A nanobody against a bacterial GNAT family N-acetyltransferase

The surface this nanobody covers is small: a stretch of helix and the adjoining loop on a bacterial GNAT family N-acetyltransferase. Every structure and outcome here is a computer's prediction, with nothing measured at the bench.

The target: MIQLARQDQEIEHCFAVMRQLRPHLQADAFVATVRAQMAEGYQLAYLRNGDAIACVAGFRIQRTLVAGKSLYIDDLATDETIRSRGHGAAMMAWLRQLAVAEGCGEIHLDSGVQRHRAHRFYLNRNMDIVAHHFSELLKHD

The starting nanobody: QVQLVESGGALVQPGGSLRLSCAASGFTIIGAVLRWYRQAPGKEREWVAGMSDTINYISYEDSVKGRFTISRDDARNTVYLQMNSLKPEDTAVYYCNVYKGRDYWGQGTQVTVSS

Here is the predicted structure of the unmutated complex.
């Protein structure tokens, strides 16, 4: 069962899985951080397997000049401790259905160059590599 | 033959209501993503509403939220758009779209909101 997180406790239940992807996150700040991003368009979905959370996805529906209306996946993580075949695939299929229902023209994401298993997962789902991501750390003393 | 036929478009006064229907034949709407689009004269076709029963999800364009309702009748293989509190800016040709591996489009039905 995949659902959008709407209540604080639903957001809080996603922390254990999300921190596996984002190990810098702090438990006592997670709900507030997610809420602040939700005010900017972030949405959080979770896959429940019984009482446990097996997969989480953070995403946005956004409009850009280059892509029009699209769904961008910020975060996609499956729980290593209760891993079952297909949880990531089920979440991707769910997000695809949502994107189509929203009238989006594409679904896209960025994946760190070190995440080789993730790259194979996305390529196996017929996503293409279409751009390079560039970043500059800005110095702050 | 796969076919979508819209009906129910009419001339109506501001504040009025209409119900559009989209009858599908040649395939079932079960498992499909159902959408409504509209196109005003001189404008691009725009998304109005979408629903997926598979994931229990419905969404609306901001300008129609609270006024329009998308629904379905699986037994009649039909998609509906209930339009309430109609405004002149709702004047457009309304198109039914069904996505099931690919897009299927109807021919459109004209809705005119004018005093």

Numbering runs sequentially along each chain, without an antibody scheme. The target's helix presents W94, R96, Q97, L98, V100, A101 and E102, and G103 follows in the loop. Substitutions are always in the binder, and each candidate is built on and compared with the best design so far, the template.

1. What happens with R35→H, T54→S and S59→G together? In CDR1, R35 rests on the target's V100 and hydrogen-bonds to its backbone. In CDR2, T54 grazes Q97 and S59 hydrogen-bonds to E102. Computed binding goes down sharply, and no reliable pose emerges. Glycine cannot make the serine's side-chain bond, but no single substitution can be blamed.

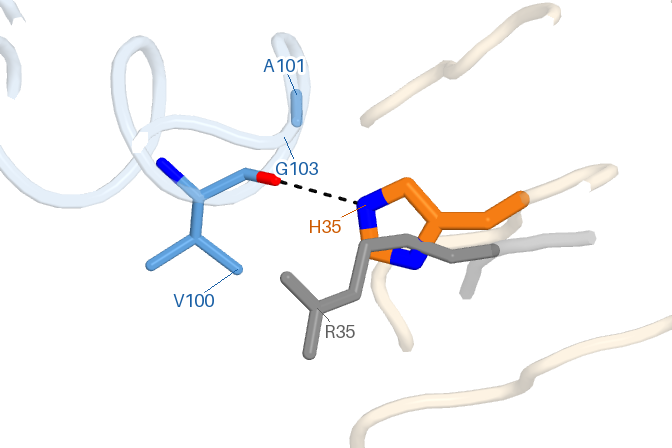
R35→H beside target V100, A101 and G103, with the old side chain gray, the new one orange and target residues blue. Throughout, dashed lines are the polar contacts of just the one model drawn; the description keeps to bonds found in a majority of the models.

2. How about R35→K, Y57→H and Y99→E? R35 and CDR3's Y99 both touch the target's V100, while CDR2's Y57 covers L98, A101 and E102 and hydrogen-bonds to E102. The trio is predicted to destabilize the complex severely, leaving its geometry uncertain. Trading two tyrosines for more polar residues may sacrifice hydrophobic contact.

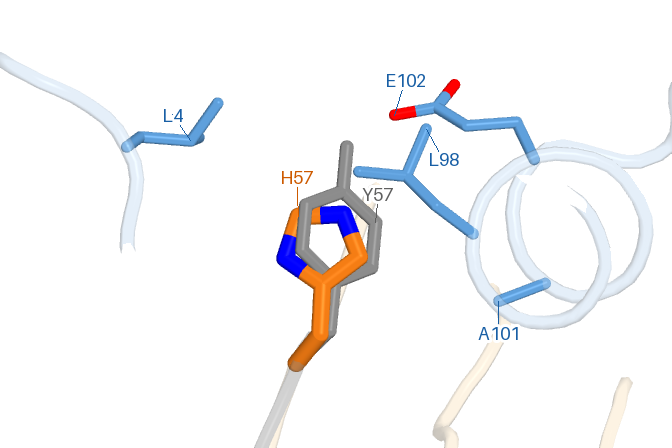
Y57→H overlaid on the template's pose, with target L4, L98, A101 and E102.

3. What does I30→S do, at a CDR1 position with no lasting target contact? Computed binding goes up, and this candidate becomes the template. Serine makes no lasting contact either, so the interface offers no explanation.

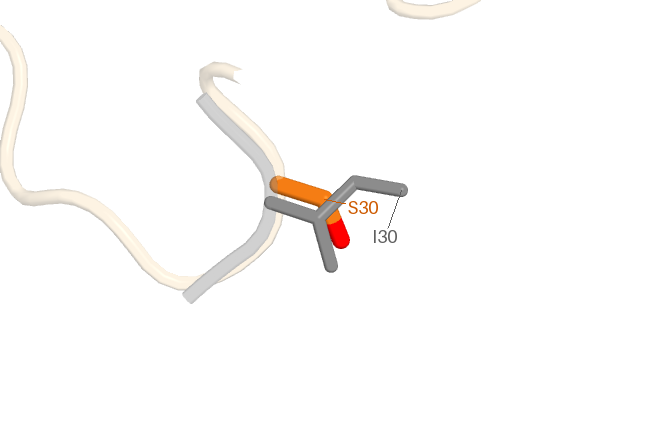
I30→S, with no target residue near enough to draw.

4. Where does S59→P lead, given the serine's hydrogen bond to the target's E102? To a steep fall in computed binding, with no dependable placement of the nanobody. Proline has no hydrogen to donate and constrains the backbone, and either could matter.

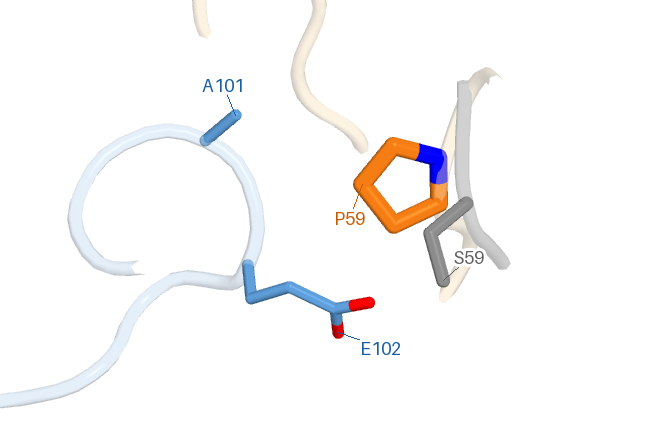
S59→P with target A101 and E102.

5. And S59→D, at that same partner of E102? This is predicted to destabilize the complex greatly, and the pose is unresolved. Aspartate would probably repel the target's glutamate. Like proline and glycine, it lacks serine's donor hydroxyl.

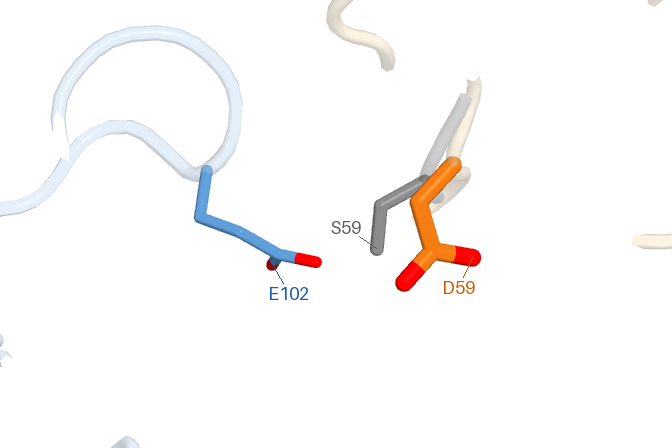
S59→D with target E102.

6. What follows from Y99→D? In this template the tyrosine leans on the target's V100 and hydrogen-bonds to R96. Computed binding drops a long way. The nanobody takes a different pose, with D99 forming a salt bridge to the target's R117. A short, charged side chain is probably a poor substitute for a ring against valine.

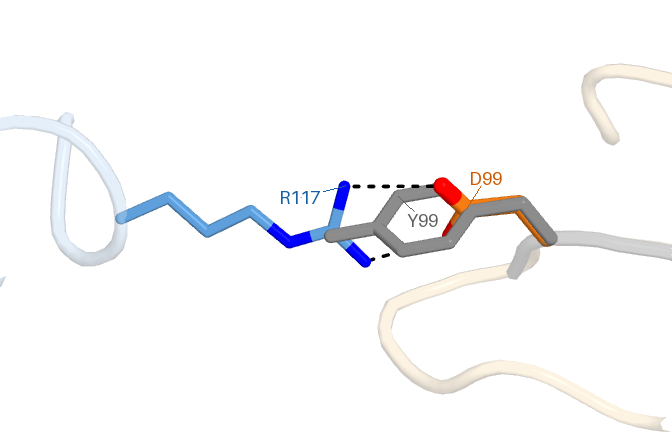
Y99→D with target R117, the template overlaid on the candidate's pose.

7. What is the effect of G50→R, where a CDR2 glycine just brushes the target's A101? A major predicted destabilization, with no trustworthy pose. The helix lies close here, so there may be no room for a long side chain.

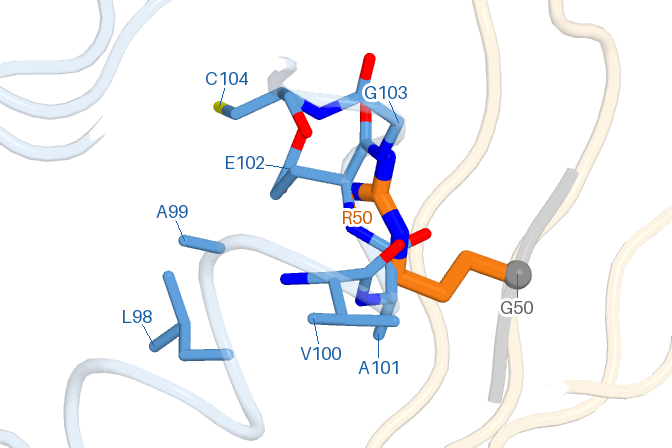
G50→R overlaid on the template's pose, with target residues L98 through C104.

8. How does G50→W fare at that same light contact with A101? Computed binding goes far down, and the pose is again in doubt. Arginine and tryptophan differ in charge but share bulk, which suggests crowding as the common cause.

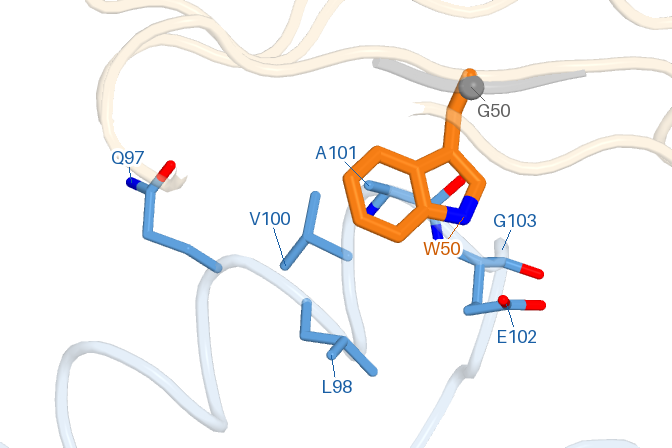
G50→W overlaid on the template's pose, with target Q97, L98 and V100 through G103.

9. What comes of I55→S? This CDR2 isoleucine nestles against the target's W94, Q97 and L98. The substitution is predicted to destabilize the complex heavily, and no convincing arrangement remains. Serine is likely too small and polar to cover the tryptophan and leucine.

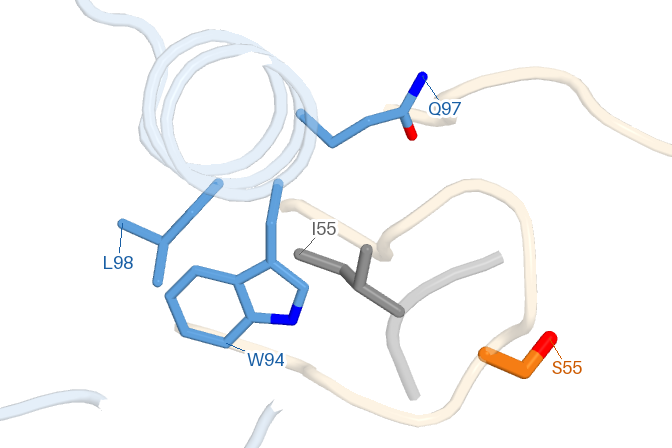
I55→S overlaid on the template's pose, with target W94, Q97 and L98.

10. What about S52→E, at a CDR2 serine that hydrogen-bonds to the target's Q97? Down goes computed binding, by a wide margin, with no settled pose. Glutamate can accept hydrogen bonds, but its length and charge may be hard to accommodate so near the helix.

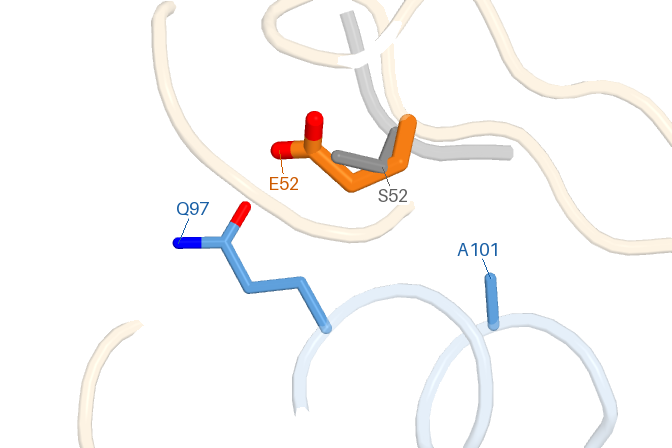
S52→E with target Q97 and A101.

11. How do S52→N, T54→S and Y57→R act together? S52 bonds to the target's Q97, T54 skims it, and Y57 spans L98, A101 and E102, bonding to the last. The combination is predicted to be strongly destabilizing, and the nanobody cannot be placed with confidence. Enlarging residue 52 or losing the ring could each contribute.

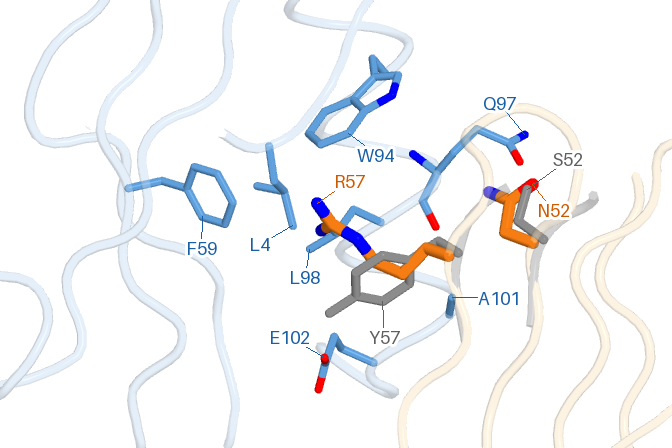
Y57→R and S52→N overlaid on the template's pose, with target residues including W94, Q97, L98, A101 and E102.

12. What does R35→T bring, where arginine touches the target's V100 and bonds to its backbone? It is predicted to stabilize the complex, and it joins S30 in the template. T35 sits against A101 instead, while the binder's V33 and T54 both settle against Q97. The compact side chain may allow a closer fit, worth more than the lost hydrogen bond.

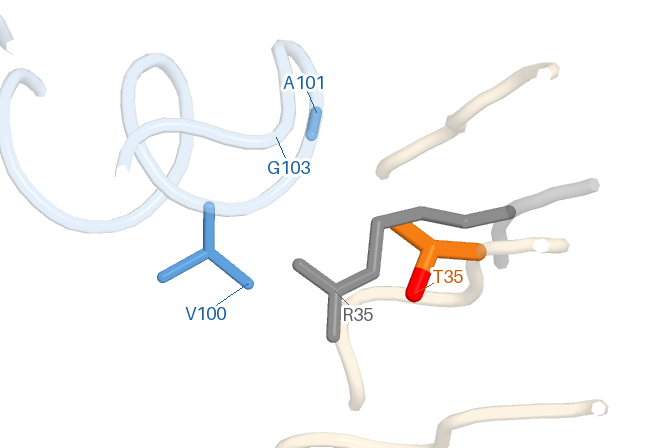
R35→T with target V100, A101 and G103.

13. What results from V33→W, S52→N and I55→E? CDR1's V33 contacts the target's Q97, V100 and A101, S52 bonds to Q97, and I55 meets W94, Q97 and L98. Computed binding plunges, and the pose becomes unreliable. Added bulk at 33 or 52 and a charge on the hydrophobic patch are all plausible causes that this candidate cannot separate.

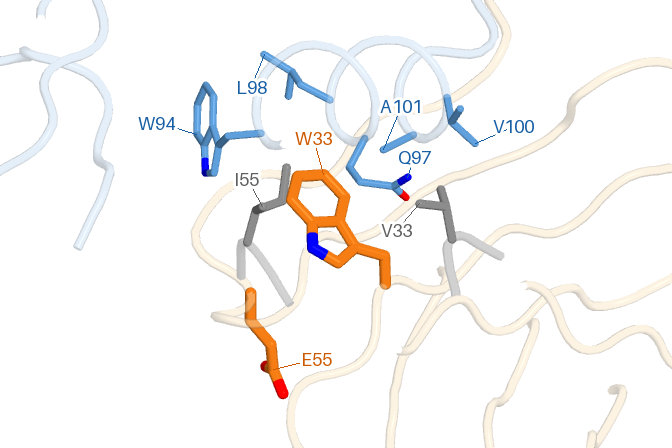
V33→W and I55→E with target W94, Q97, L98, V100 and A101.

14. How does S52→D compare with the serine and its bond to the target's Q97? It is predicted to destabilize the complex substantially. Aspartate still bonds to Q97, but the binder's T54 loses its snug contact there. That bond is evidently not enough, and as with glutamate, size or charge may be the trouble.

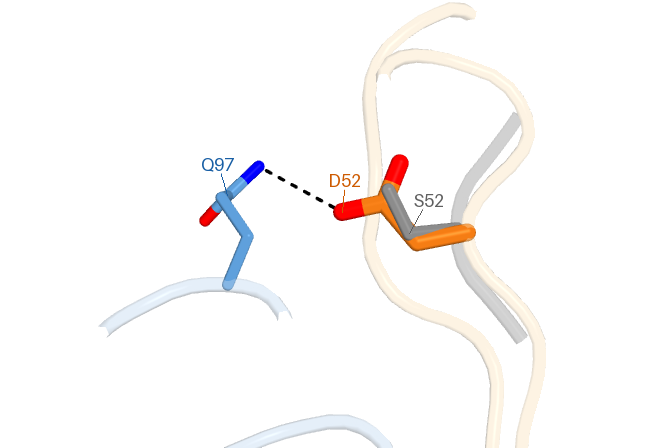
S52→D with target Q97.

15. What does Y57→R do alone, replacing the ring that covers the target's L98, A101 and E102 and bonds to E102? Computed binding goes down steeply. Arginine keeps L98 and forms a salt bridge with E102, but it approaches the target's positive R6, and both it and the binder's T35 lose A101. Repulsion and poorer packing probably outweigh the salt bridge.

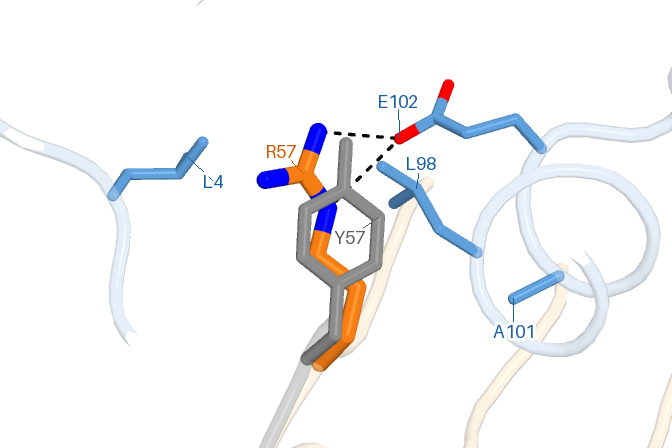
Y57→R with target L4, L98, A101 and E102.

16. And Y57→F, which keeps that ring but removes the hydroxyl that bonds to E102? Computed binding holds about level, so the template keeps tyrosine. Phenylalanine still lies across L98, A101 and E102 without the hydrogen bond, suggesting that the ring does most of the work.

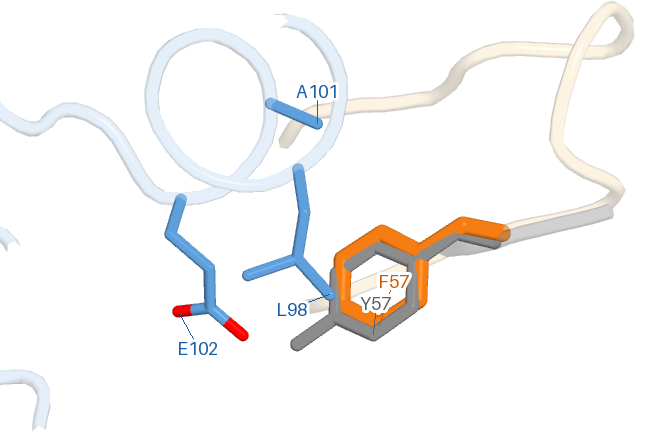
Y57→F with target L98, A101 and E102.

17. What is the joint effect of L34→A, S52→A and Y99→W? CDR1's L34 has no persistent target contact, S52 bonds to the target's Q97, and Y99 rests on V100. Computed binding rises, and all three enter the template. W99 lies against both R96 and V100, A52 lightly touches Q97 and A101, and T54 now hydrogen-bonds to Q97 in place of its packing contact. The broader ring and smaller residue 52 may both help, though no substitution can be credited alone.

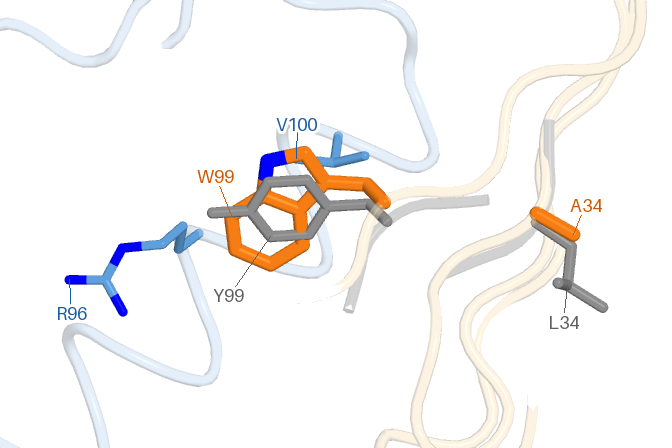
Y99→W and L34→A with target R96 and V100.

18. What changes with T54→N, now that the threonine bonds to the target's Q97? Computed binding is essentially unchanged, and the template stays as it is. Asparagine only grazes Q97, so that bond appears to contribute little.

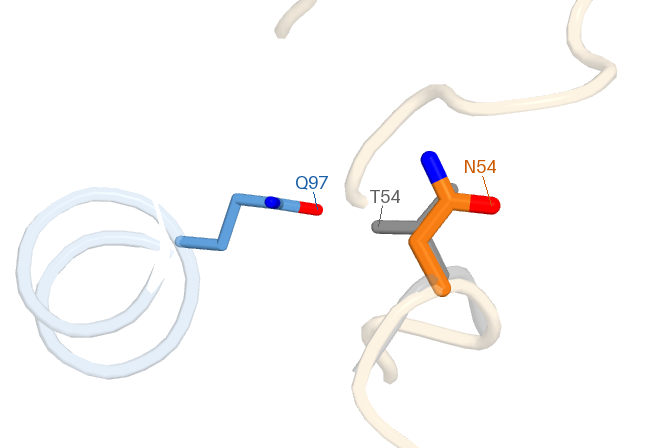
T54→N with target Q97.

The best design overall is candidate 17, carrying I30→S, L34→A, R35→T, S52→A and Y99→W. Its computed binding is far above the starting design's, and its interface is predicted with confidence.

Its sequence: QVQLVESGGALVQPGGSLRLSCAASGFTISGAVATWYRQAPGKEREWVAGMADTINYISYEDSVKGRFTISRDDARNTVYLQMNSLKPEDTAVYYCNVWKGRDYWGQGTQVTVSS

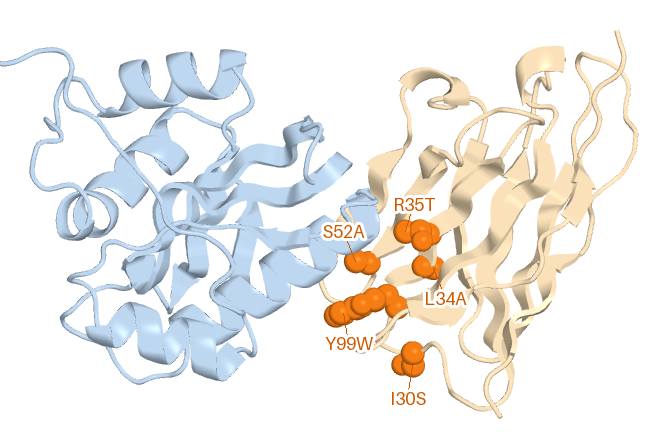
The final complex, with the target pale blue, the binder pale orange and side chains that differ from the start as orange spheres.

What, then, does this target want from a binder? The predictions favor close, largely hydrophobic cover for its helix. That means an aliphatic side chain like the binder's I55 against W94 and L98, an aromatic ring at 57 across L98, A101 and E102, and a large aromatic at 99 against R96 and V100. Compact V33 and T35 meet A101, with V33 also reaching Q97 and V100. Framework W47, never varied, covers A101 through G103 and bonds to the backbone of A101.

The predictions also favor glycine at 50, alanine or serine at 52, and a donor such as serine at 59 facing E102, whereas the hydrogen bonds from 54 and 57 look dispensable. They weigh against bulk at 50, acids at 52, 59 or 99, proline at 59, a small polar residue at 55, and arginine at 57, even when it gains a salt bridge.